Biochemist: How does a small helical binder cover exposed aromatic and aliphatic side chains while also satisfying nearby arginines and the backbone of glycine-rich loops? That is the problem posed by this DUF1905 domain-containing protein from Candidatus Saccharibacteria.

The target is: MAKPYTFTAEVCLFPQAGGWYYVAAPQEFTDELKPLAVRGLVAVEATVGGSSWQTSLLPMGDGSQFLALPAKVRQKEQITIGDVIEVSFVVR

The starting minibinder, of 63 residues, is: DDEERFRDLVRVLDELFEDAMRKGSPRVRRLYARFAADLVSAFLRGEDVEGVVKYFLKELAKQ

Structure prediction before any mutation:
Amino acid sequence: MAKPYTFTAEVCLFPQAGGWYYVAAPQEFTDELKPLAVRGLVAVEATVGGSSWQTSLLPMGDGSQFLALPAKVRQKEQITIGDVIEVSFVVR
Amino acid sequence: DDEERFRDLVRVLDELFEDAMRKGSPRVRRLYARFAADLVSAFLRGEDVEGVVKYFLKELAKQ
């Protein structure tokens, strides 16, 4: 079983129409995640509440990564901007 | 496996585009289209995507 990563983070939205919802992964994960990245993408299975889905972490440009939150997940888990949520993921 | 990773890239792009294509201004939609093209191009060339994402986020923040 691959190592799970778990963190809490505030749900953010880029501040314009058509922006997306995301959480930033803690900077502390960067050293462990970098060798797992392929062309900067870290393939994961993410879990928030009762939702699990496959996606990739994208690089933020400051050395950390972020996870986009799909609309389906936000609707099911009743997530909105400013919420603090617990996120877990397993690198695939 | 490059095929699986490419599918993940497409999935992430779909996630990012969900609201942009419905709610974004013409400028934002064009920026996302360029971002998608640049991401796919970098990935297929075997290049790290960090620079593409960094540029996109910087441009998006200029709103």

Structural biologist: Every structure here is computed, and each replacement's effect is inferred from the modelled interface rather than measured. We compare each variant with the reference, the best design so far.

Biochemist: What do R5Y and V49Y do together?

Structural biologist: Binder R5, in helix 1, touches target V38. Binder V49, in helix 3, lies against target G40, L41 and P59 and shares a backbone hydrogen bond with target R39. The pair is predicted to be strongly deleterious. No reliable complex emerges; tyrosine may be too bulky where the backbones meet, though either replacement could be responsible.

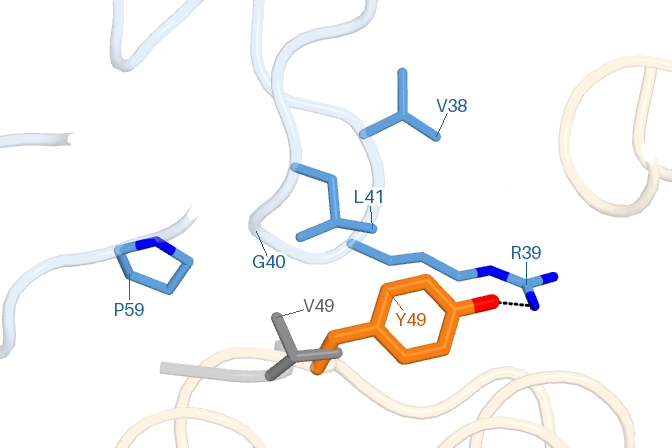
V49Y near target R39, G40, L41 and P59, with the old side chain gray, the new one orange and target residues blue. Only one of the repeated predictions is pictured each time, with dashes for its possible hydrogen bonds; some don't hold up in repeat predictions, and the text doesn't count them.

Biochemist: And D2E?

Structural biologist: Binder D2, in helix 1, forms a salt bridge with target R39. Lengthening it is predicted to be neutral. Glutamate keeps the bridge, suggesting that either acid can reach.

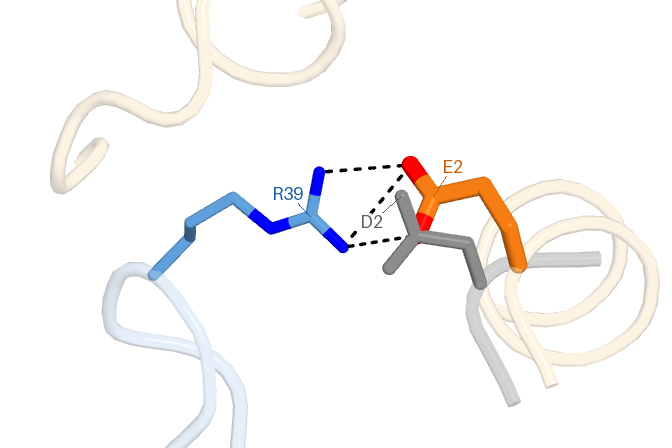
D2E beside target R39.

Biochemist: What about E18L with V49D?

Structural biologist: Binder E18, in helix 1, hydrogen-bonds to the backbone of target A71, while binder V49 meets target L41 and P59. The prediction is strongly deleterious, and the binder's placement becomes uncertain. A carboxylate among nonpolar groups could be costly, as could losing the hydrogen bond.

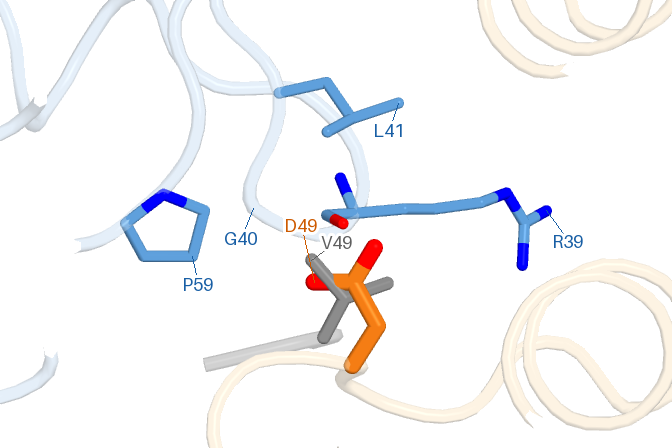
V49D among target R39, G40, L41 and P59.

Biochemist: How do E4D, R11Q, D19S and D48L fare?

Structural biologist: Binder E4 and D19 form salt bridges with target R92 and R74, respectively; binder R11 touches target Q54, and the binder's loop residue D48 touches target R39. This set is predicted to be severely deleterious. With no dependable structure, I can only suspect the removal of acids near target arginines.

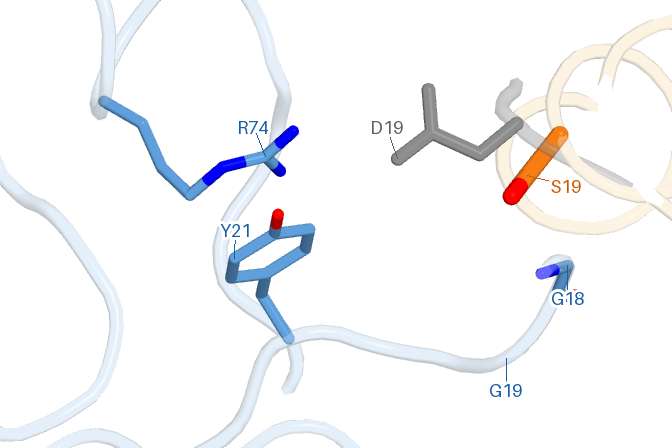
D19S with target G18, G19, Y21 and R74.

Biochemist: What happens with V12L?

Structural biologist: Binder V12, in helix 1, rests on target strand residues T55, S56 and L58. Leucine is predicted to be neutral. It touches only target L58, and binder E15 loses its hydrogen bond to target T55. Gains elsewhere, including binder F35 against target W20, may compensate.

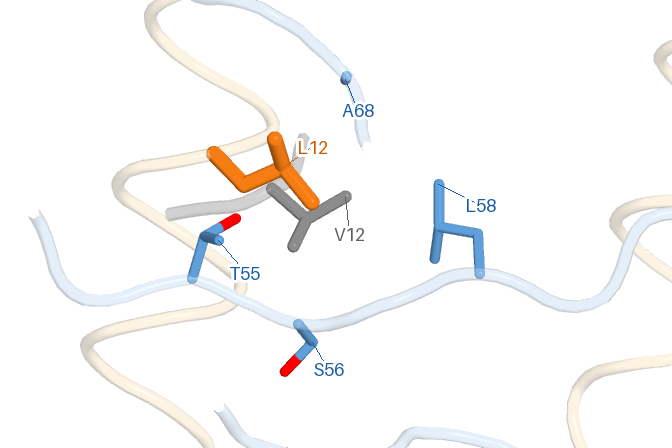
V12L facing target T55, S56 and L58.

Biochemist: And L9Y with V12M?

Structural biologist: Binder L9 meets target L41, a helical turn from binder V12 on the target strand. Together the replacements are predicted to be deleterious. Tyrosine retains target L41 and methionine reaches target S56 and L58, but binder E15 and E18 lose their hydrogen bonds. The combined bulk may shift helix 1.

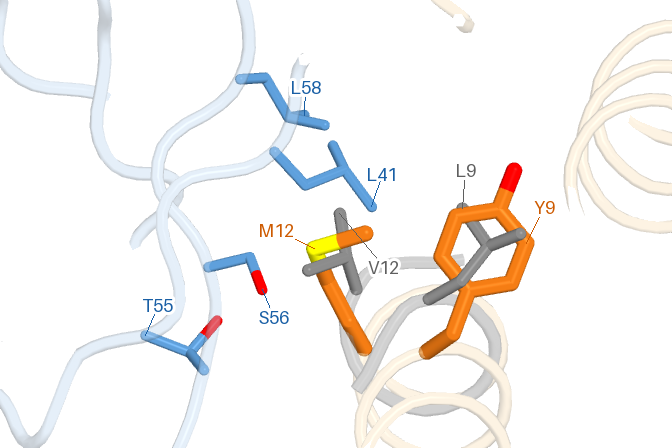
V12M and L9Y near target L41, T55, S56 and L58.

Biochemist: What comes of F43R and Q63R?

Structural biologist: Binder F43, in helix 2, lies against target R39 and L41, its backbone hydrogen-bonding to that arginine. The binder's terminal Q63 grazes target Q16. The outcome is predicted to be strongly deleterious, with no convincing arrangement of the chains. Putting positive charge beside target R39 is a plausible cause.

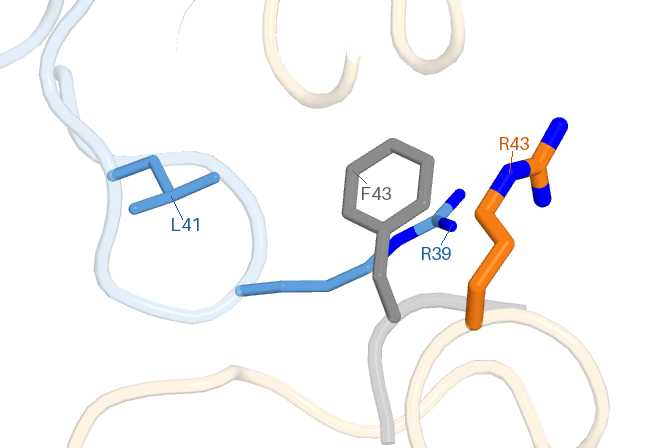
F43R laid onto the earlier design's pose, near target R39 and L41.

Biochemist: How about D19L with L60D?

Structural biologist: Binder D19 contacts target G18 and R74, while binder L60, in helix 3, meets target F14, Q16 and W20. A large deleterious effect is predicted. The geometry is unreliable, but removing a salt bridge and placing charge against aromatic rings could both hurt.

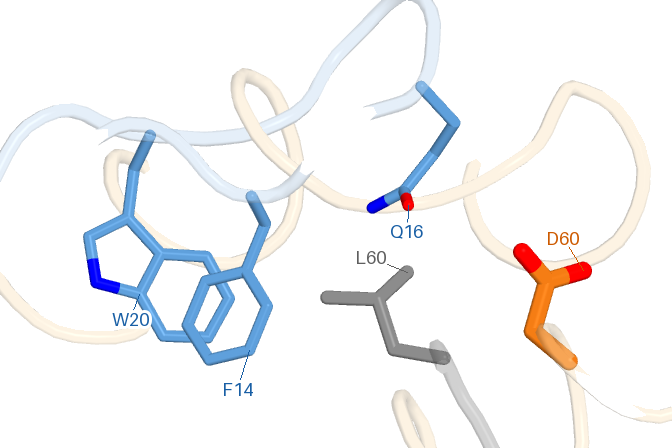
L60D laid onto the earlier design's pose, near target F14, Q16 and W20.

Biochemist: What does F56Y do?

Structural biologist: Binder F56, in helix 3, leans on target W20. Tyrosine is predicted to be beneficial, so this variant succeeds the starting design as the reference. The new residue has no persistent target contact, while binder F35 gains target W20 and binder E18 gains target P70. The benefit may be indirect, through how the helices settle.

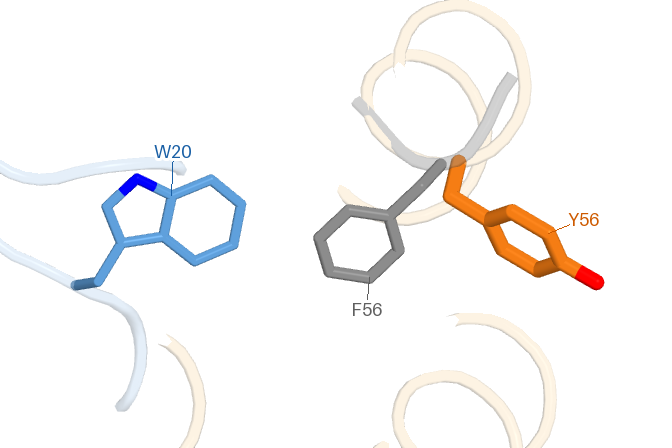
F56Y beside target W20.

Biochemist: What about R5D, V12A, V53I and L57M?

Structural biologist: In the reference, binder R5 touches target V38, and binder V12 touches target S56 and L58. In helix 3, binder V53 meets target P59, and binder L57 meets target F14, W20 and M60. The combination is predicted to be beneficial, and all four carry forward.

The partners persist, except that alanine touches only target L58. Binder E18 gains a salt bridge with target R74, although binder L9 and F43 leave target L41. Aspartate may suit the arginine-rich surroundings, but no replacement can be credited alone.

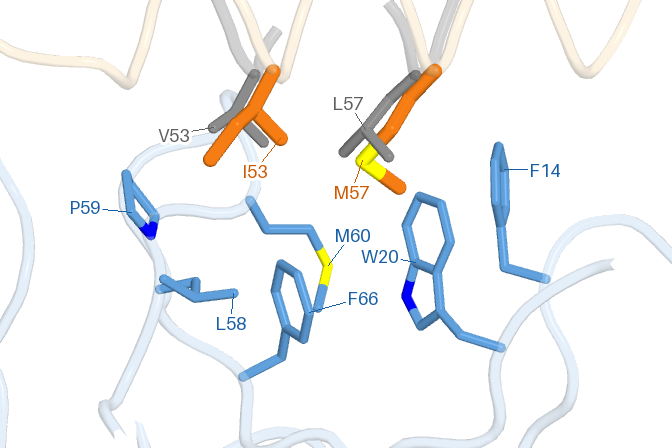
L57M and V53I with target F14, W20, P59 and M60.

Biochemist: And R11Y, E15Y, A20Q and G46I?

Structural biologist: Binder R11 and E15 hydrogen-bond to target Q54 and T55, respectively. Binder A20 shares a backbone hydrogen bond with target G18, and binder G46, in a loop, brushes target R39. These replacements are predicted to be strongly deleterious, leaving no trustworthy complex. Tyrosines might disrupt the polar contacts, or isoleucine might strain the loop.

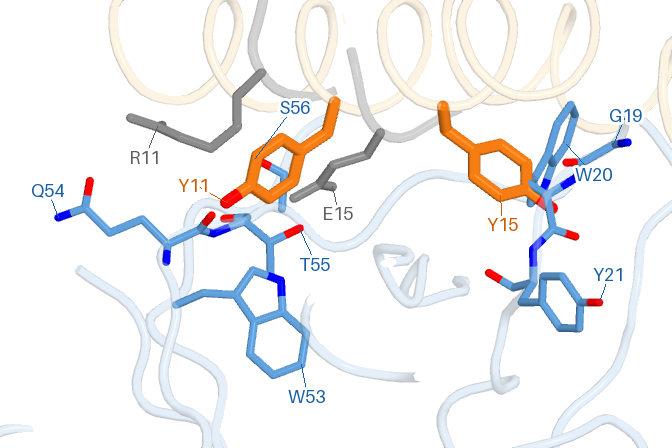
E15Y and R11Y laid onto the earlier design's pose, near target W53, Q54 and T55.

Biochemist: How do V28Q and L39M fare?

Structural biologist: Neither original residue, both in binder helix 2, consistently touches the target. The pair is predicted to be beneficial and joins the reference. Glutamine only skims target A17, and methionine makes no lasting contact. Elsewhere, binder Y32 hydrogen-bonds to the backbone of target G18, binder L9 regains target L41, and binder A61 meets target F14, suggesting an indirect adjustment.

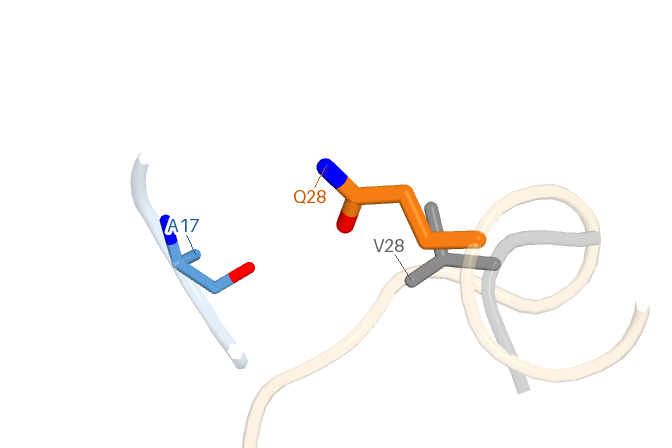
V28Q near target A17.

Biochemist: What follows from D19S, F43Y, E50T and K54Q?

Structural biologist: Binder D19, F43 and K54 touch target G18, R39 and G61, respectively. Binder E50 lies on target P59 and hydrogen-bonds to the backbone of target G61 and G63. This variant is predicted to be deleterious. Tyrosine and glutamine keep their partners, but threonine loses the hydrogen bonds and serine merely grazes target G19. Weaker contact with either loop could explain it.

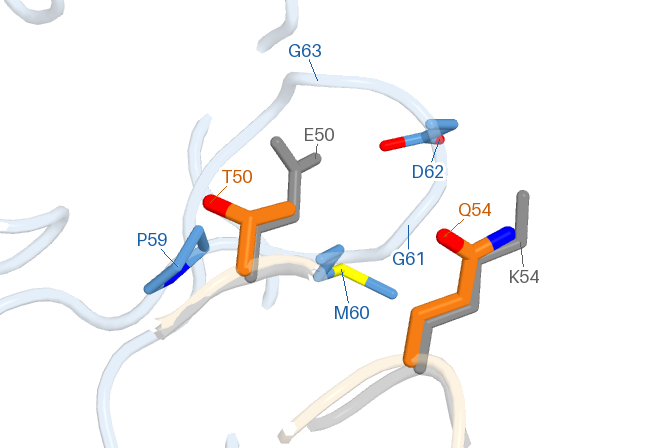
E50T and K54Q beside target P59, G61 and G63.

Biochemist: And L60A?

Structural biologist: Binder L60 now covers target F14, P15 and W20. Trimming it is predicted to be neutral, so the reference stands. Alanine retains only target P15, while binder F17 reaches target W20, perhaps compensating. Lost bulk alone therefore seems unlikely to explain the variant containing L60D.

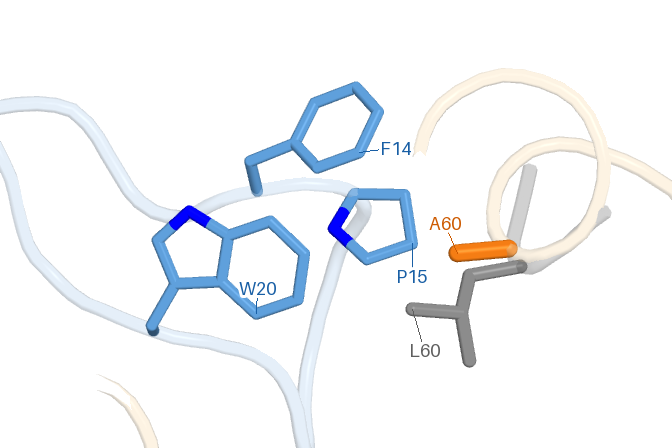
L60A with target F14, P15 and W20.

Biochemist: What about D2E with L13I?

Structural biologist: Binder D2 still pairs with target R39; binder L13, also in helix 1, has no regular target partner. The prediction is neutral, and neither is retained. The bridge survives and isoleucine adds no steady contact, as might be expected of conservative replacements.

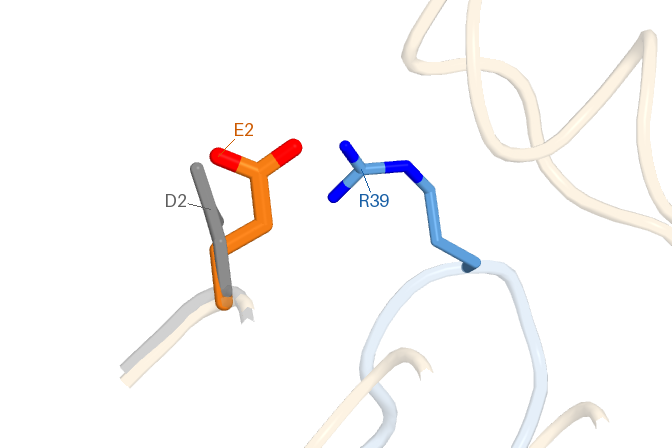
D2E near target R39.

Biochemist: And L13I with F35L?

Structural biologist: Binder L13 lacks a steady target contact, whereas binder F35, in helix 2, touches target W20. This pair is also predicted to be neutral and is not kept. Leucine still reaches the tryptophan, suggesting that an aliphatic side chain can serve here.

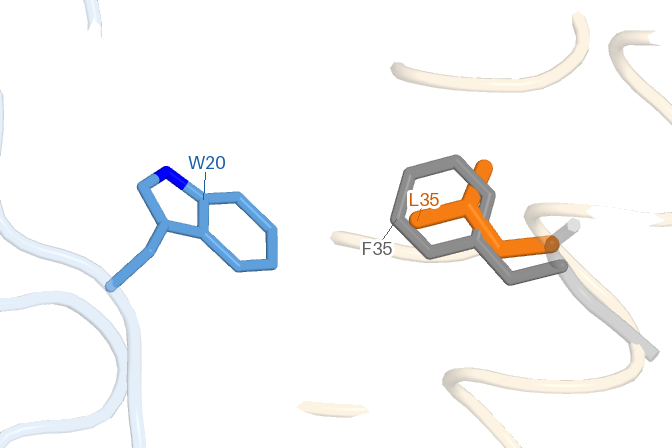
F35L beside target W20.

Biochemist: Which design is best overall?

Structural biologist: The one carrying R5D, V12A, V28Q, L39M, V53I, F56Y and L57M. It is predicted to be far better than the start, with a confidently modelled interface.

Its sequence is: DDEEDFRDLVRALDELFEDAMRKGSPRQRRLYARFAADMVSAFLRGEDVEGVIKYYMKELAKQ

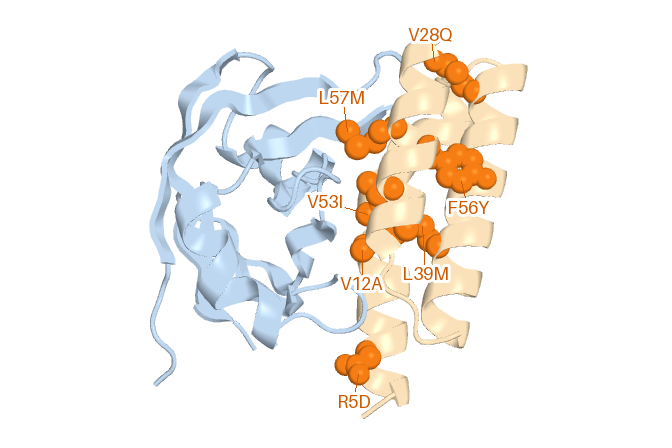
The whole final complex, target pale blue and binder pale orange, with side chains that differ from the start as orange spheres.

Biochemist: So what does this target want from a binder?

Structural biologist: The predictions favor a nonpolar center: binder L16, F35 and M57 around target W20, binder A12 on target L58, and binder V49 and I53 on target P59. Around it, they favor acids, with binder D2, D8 and E18 facing target R39, R92 and R74, respectively. Hydrogen bonds link binder E15 to target T55, and binder Y32 and E50 to the target's glycine-rich loops. Tyrosine is preferred to phenylalanine at binder position 56, despite lacking steady target contact.

They caution against tyrosine or aspartate at binder position 49, combined bulk at 9 and 12, arginine at 43, aspartate at 60, and removing the acids at 19 and 50. Each warning comes from replacements made together, so the individual causes remain uncertain.